# Mutating an antibody Fv against a DUF1840 protein

The target is a DUF1840 domain-containing protein from Pseudomonadota.

Target sequence: MLVTFRTPAYADIMMFGDIAVQLLKLMGHSGTVPGALLAEDIPEALDRLKKAIAAQPAAVPEQEKKDRDNEEEEEEDKETEPPVSLAHRALPLIELLTAAAAARCDVLWDR

Starting Fv, numbered sequentially along each chain: VH: QVQLQESGPGLVKPSETLSLTCTVSGFSVSSHQWHWVRQAPGKGLEWLGVIFKNGSAKYNTPFTSRLTISVDTSKNQFSLKLSSVTAADTAVYYCARLESSAFHHWGQGTLVTVSS VL: EIVLTQSPDFQSVTPKEKVTITCRASQSVLFLLHWYQQKPDQSPKLLIKHAEFRESGIPSRFSGSGSGTDFTLTINSLEAEDAATYYCQQTDSYPLTFGQGTKLEIK

All structures and mutational effects here come from computation, not from experiment.

## Light-chain Y94K

Y94K, in CDR-L3, ranks worse than the starting design, which is the first baseline. The tyrosine rests against T98 and A102 on a target helix, while the lysine variant cannot be placed reliably. A flexible, charged chain probably replaces the ring poorly.

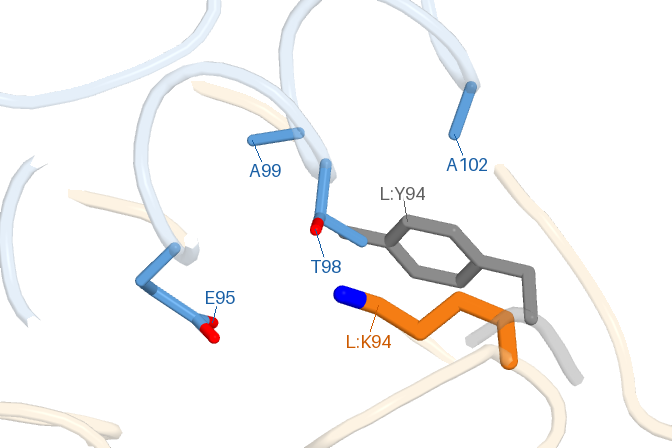
Light-chain Y94K near target E95, T98, A99 and A102, with the old side chain gray, the new one orange and target residues blue. Throughout, dashed lines are the polar contacts of just the one model drawn; the discussion ignores those that don't recur across predictions.

## Heavy-chain F52D

Predicted affinity decreases sharply with F52D in CDR-H2. The phenylalanine covers target A9, A99, A102 and A103. The variant has no dependable model, but these alanines offer nothing to offset a buried charge.

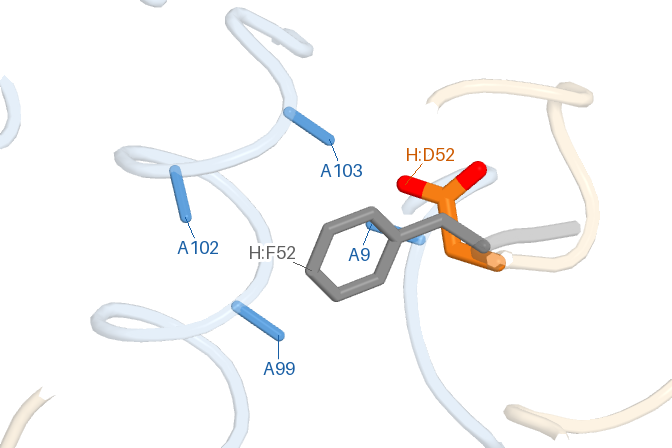
Heavy-chain F52D, overlaid on the baseline pose, with target A9, A99, A102 and A103.

## Light-chain Y94V

With Y94V, predicted binding is reduced. Valine is nonpolar but may be too short to reproduce the ring's contact with target T98 and A102; its own placement is uncertain.

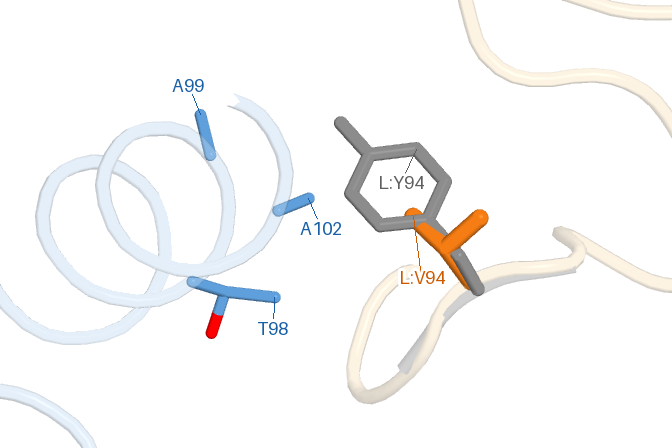
Light-chain Y94V beside target T98, A99 and A102.

## Light-chain F53Y

The CDR-L2 mutation F53Y ranks worse. Phenylalanine lies against target V84 and H88, and the variant's contacts cannot be assigned. Tyrosine adds only a hydroxyl, which may be too polar or bulky here.

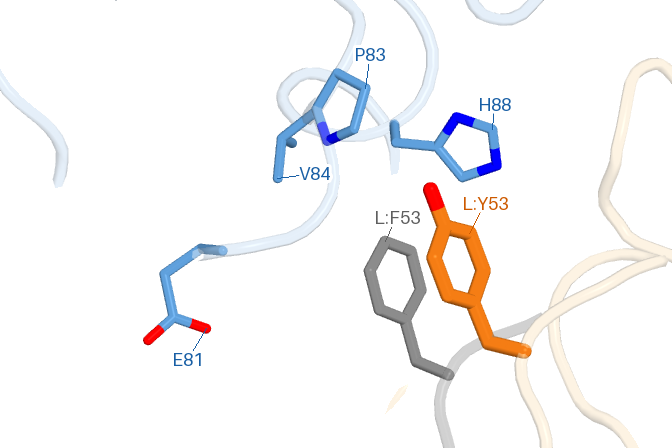
Light-chain F53Y with target E81, P83, V84 and H88.

## Light-chain L30Q

L30Q, in CDR-L1, leaves predicted binding essentially unchanged and is not kept. Leucine touches target K50 and A54, whereas glutamine reaches only K50. Changes elsewhere may balance out: for example, heavy-chain S101 loses its hydrogen bond to target E95 as heavy-chain S100 gains one through its backbone.

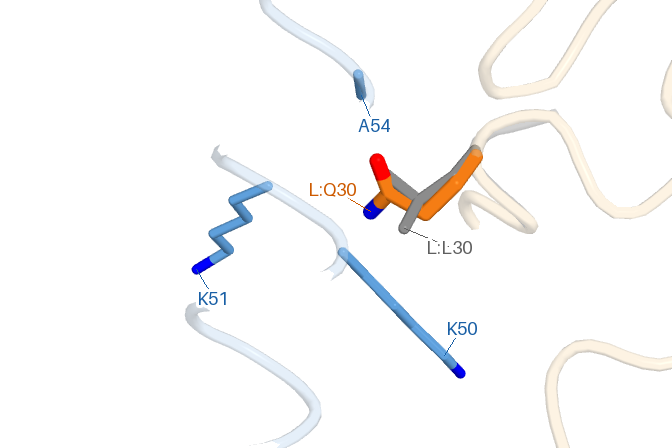
Light-chain L30Q, with the old binder overlaid on the new pose, near target K50, K51 and A54.

## Light-chain H50F

H50F, in CDR-L2, ranks far worse. The histidine touches target L91 and hydrogen-bonds to E95. No reliable arrangement emerges for phenylalanine, which keeps a ring but cannot make that bond, possibly leaving the glutamate against a greasy surface.

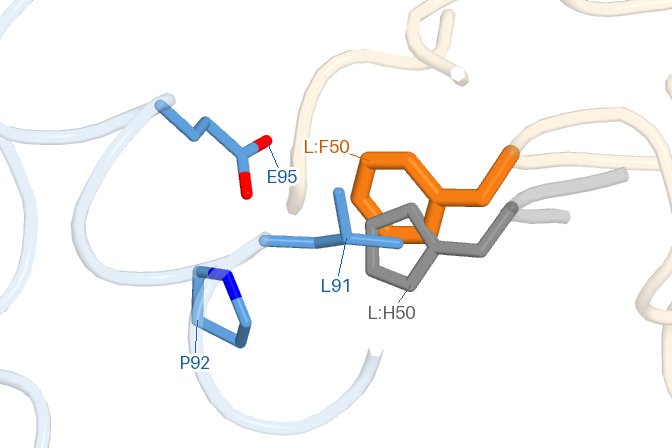
Light-chain H50F beside target L91, P92 and E95.

## Light-chain L30D

Predicted binding is greatly reduced by L30D. Although target K50 is close enough to suggest a salt bridge, the variant finds no well-defined fit. Since neutral glutamine is tolerated, the likely problem is a short, charged group where leucine meets target K50 and A54.

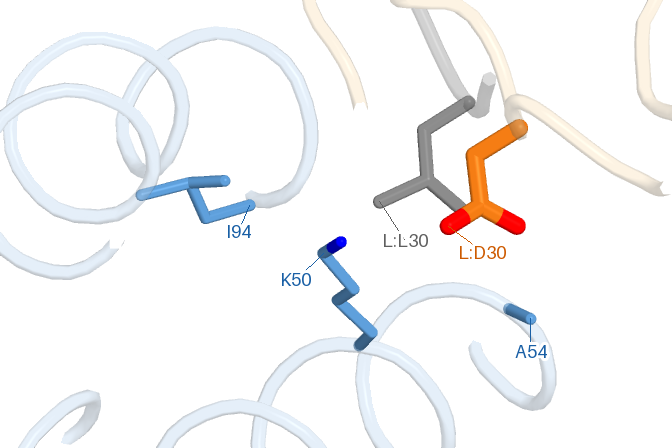
Light-chain L30D near target K50, A54 and I94.

## Light-chain Y94R

Y94R brings a large decrease in predicted affinity. The new contacts are uncertain, but tyrosine's partners, target T98 and A102, carry no charge to complement arginine.

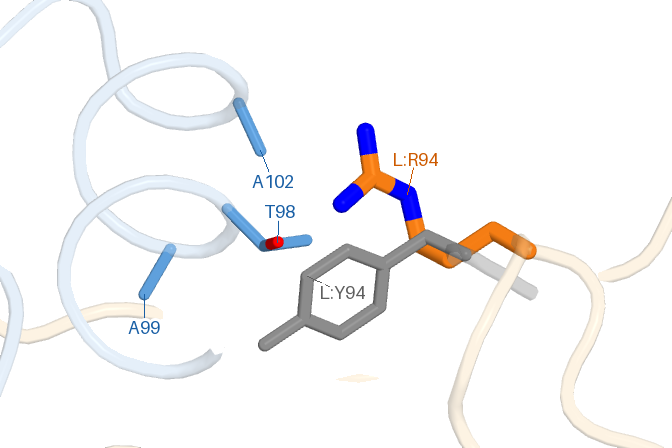
Light-chain Y94R with target T98, A99 and A102.

## Light-chain D92Q

D92Q, in CDR-L3, ranks about level with the baseline, so aspartate stays. Its salt bridge to target K50 becomes a hydrogen bond, while the backbone bond to K50 survives. The binder shifts, and light-chain F31 trades target H88 for I53, among other changes. The charge itself appears dispensable.

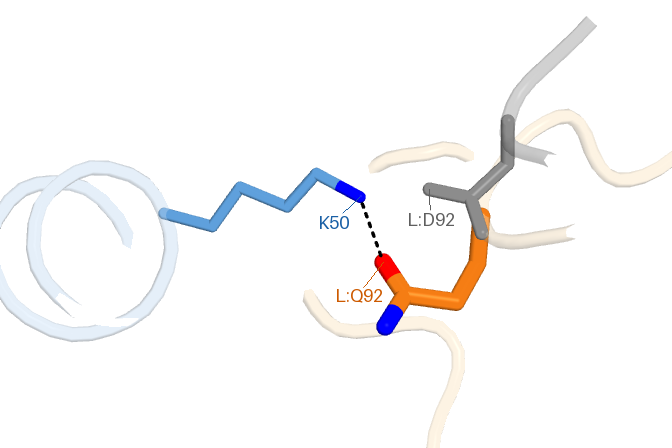
Light-chain D92Q beside target K50.

## Light-chain F53H

Predicted affinity decreases with F53H. Whether histidine keeps phenylalanine's contacts with target V84 and H88 is unresolved. Together with tyrosine, it suggests that a more polar ring suits this site poorly.

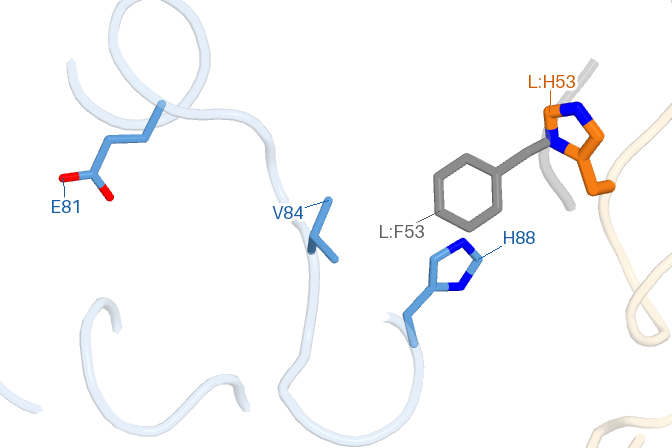
Light-chain F53H near target E81, V84 and H88.

## Heavy-chain F52R

F52R ranks far worse and gives no trustworthy complex. Either charge is thus costly in place of the ring on target A9, A99, A102 and A103, which points to a need for nonpolar contact.

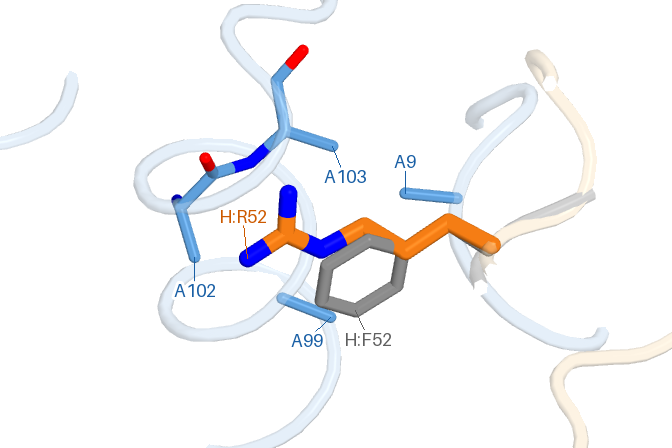
Heavy-chain F52R, overlaid on the baseline pose, with target A9, A99, A102 and A103.

## Light-chain Y94S

With Y94S, predicted binding is strongly reduced. The geometry is uncertain, but small, polar serine probably leaves target T98 and A102 uncovered. Every replacement tried here removes the ring, and every one ranks below tyrosine.

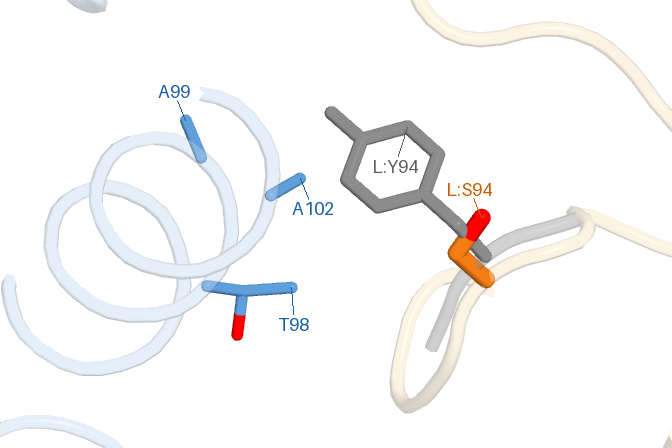
Light-chain Y94S beside target T98, A99 and A102.

## Light-chain F53L

Predicted binding is about unchanged by F53L, which is not adopted. Leucine gives up the contacts with target V84 and H88 without forming lasting new ones, and heavy-chain K53 loses touch with target P8. Tyrosine and histidine may therefore suffer more from added polarity than from disturbed packing.

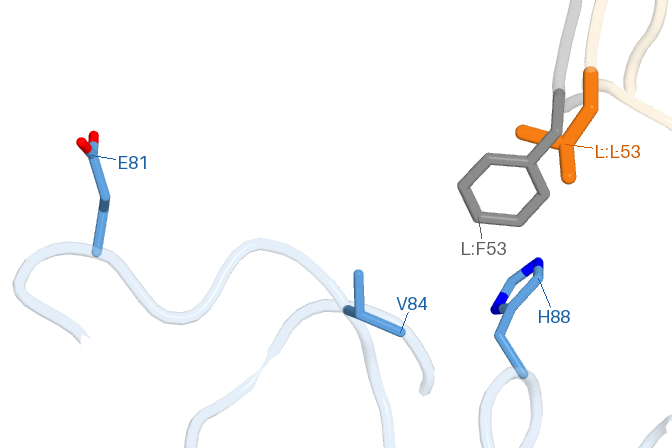
Light-chain F53L with target E81, V84 and H88.

## Heavy-chain Q33L

Q33L, in CDR-H1, ranks far better and becomes the baseline. Both side chains lie against Y10 in a target loop. Elsewhere, heavy-chain K53 leaves target P8, and light-chain E52 loses its hydrogen bond to target H88. The contacts alone do not explain the gain, but leucine plausibly offers the aromatic ring a better partner, with no amide to strip of water.

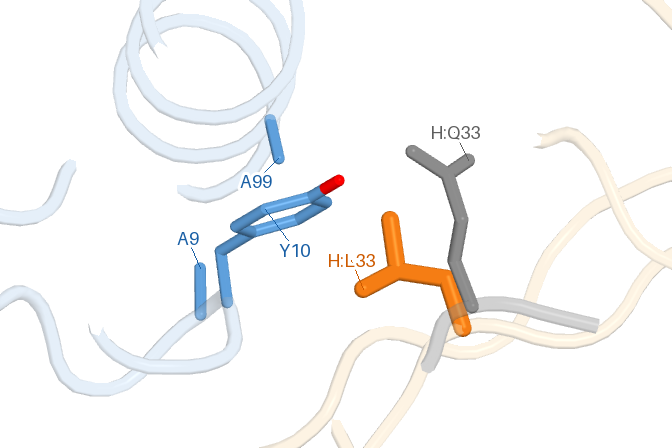
Heavy-chain Q33L, with the old binder overlaid on the new pose, near target A9, Y10 and A99.

## Light-chain L30M

Against the new baseline, L30M ranks worse. Methionine keeps the contact with target K50 and exchanges A54 for I53. Glutamine also loses A54 without penalty, so that loss does not readily explain the result.

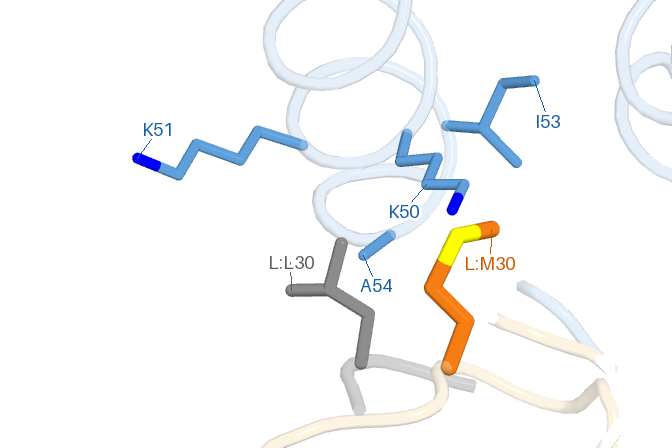
Light-chain L30M beside target K50, K51, I53 and A54.

## Light-chain K49A

The framework mutation K49A makes little difference to predicted affinity and is not carried forward. Neither lysine nor alanine touches the target consistently, which fits the neutral outcome.

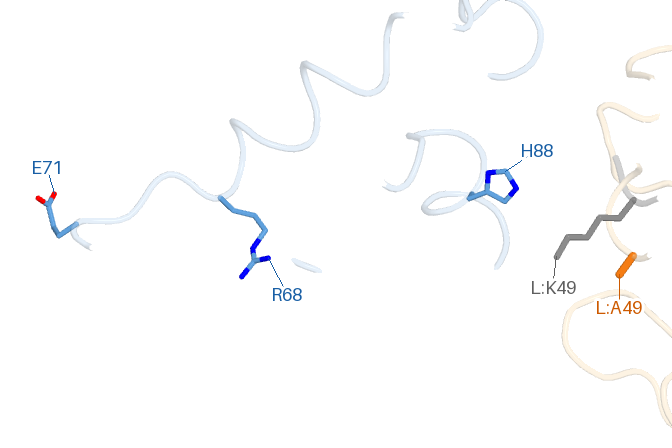
Light-chain K49A with target R68, E71 and H88.

## Heavy-chain K53I

Predicted affinity increases with K53I in CDR-H2, and the mutation joins the baseline. Isoleucine preserves the main-chain hydrogen bond with target A9 and the contacts with A9 and Y10, and it also reaches A11. A branched hydrocarbon probably suits this uncharged loop better than lysine does.

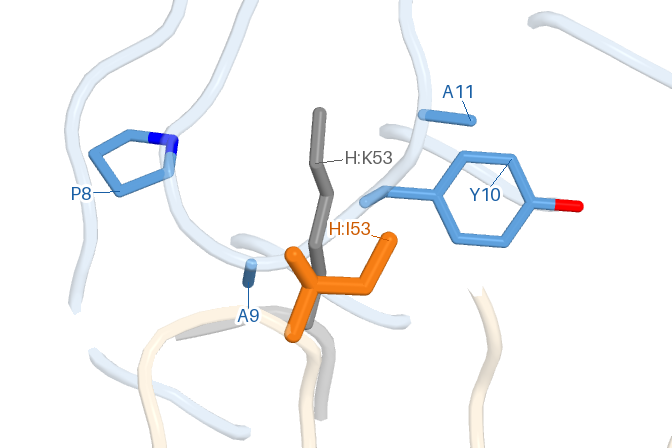
Heavy-chain K53I near target P8, A9, Y10 and A11.

## Heavy-chain Q33L/K53I

The best design overall carries heavy-chain Q33L/K53I with the original light chain. It ranks far better than the start, and its interface is predicted with confidence.

Final sequence: VH: QVQLQESGPGLVKPSETLSLTCTVSGFSVSSHLWHWVRQAPGKGLEWLGVIFINGSAKYNTPFTSRLTISVDTSKNQFSLKLSSVTAADTAVYYCARLESSAFHHWGQGTLVTVSS VL: EIVLTQSPDFQSVTPKEKVTITCRASQSVLFLLHWYQQKPDQSPKLLIKHAEFRESGIPSRFSGSGSGTDFTLTINSLEAEDAATYYCQQTDSYPLTFGQGTKLEIK

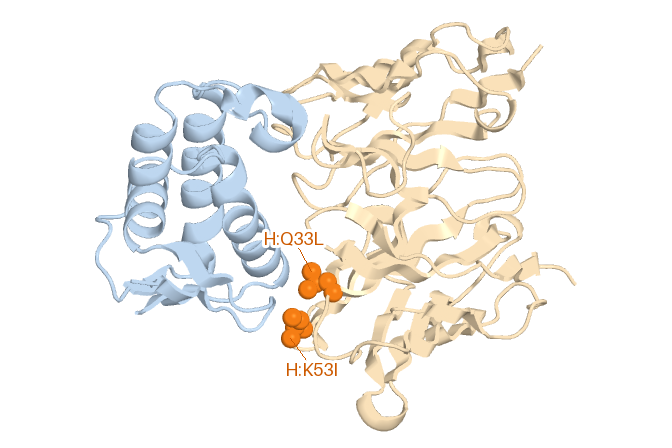
The whole complex, with the target pale blue, the binder pale orange and the heavy-chain Q33L/K53I side chains as orange spheres.

## What this target wants from a binder

The predictions favor nonpolar side chains against the target loop from P8 to A11: leucine at heavy-chain 33 on Y10, isoleucine at heavy-chain 53 along A9 to A11, and phenylalanine at heavy-chain 52 between A9 and the helical alanines. They also favor light-chain Y94 over target T98 and A102, and light-chain H50 beside L91, although the final model lacks that histidine's bond to E95.

Around target K50, the predictions accept leucine or glutamine at light-chain 30 and a hydrogen-bonding aspartate or glutamine at light-chain 92. Light-chain 53 takes phenylalanine or leucine.

For predicted binding, avoid charge at heavy-chain 52, small or positively charged residues at light-chain 94, phenylalanine at light-chain 50, aspartate or methionine at light-chain 30, and polar rings at light-chain 53.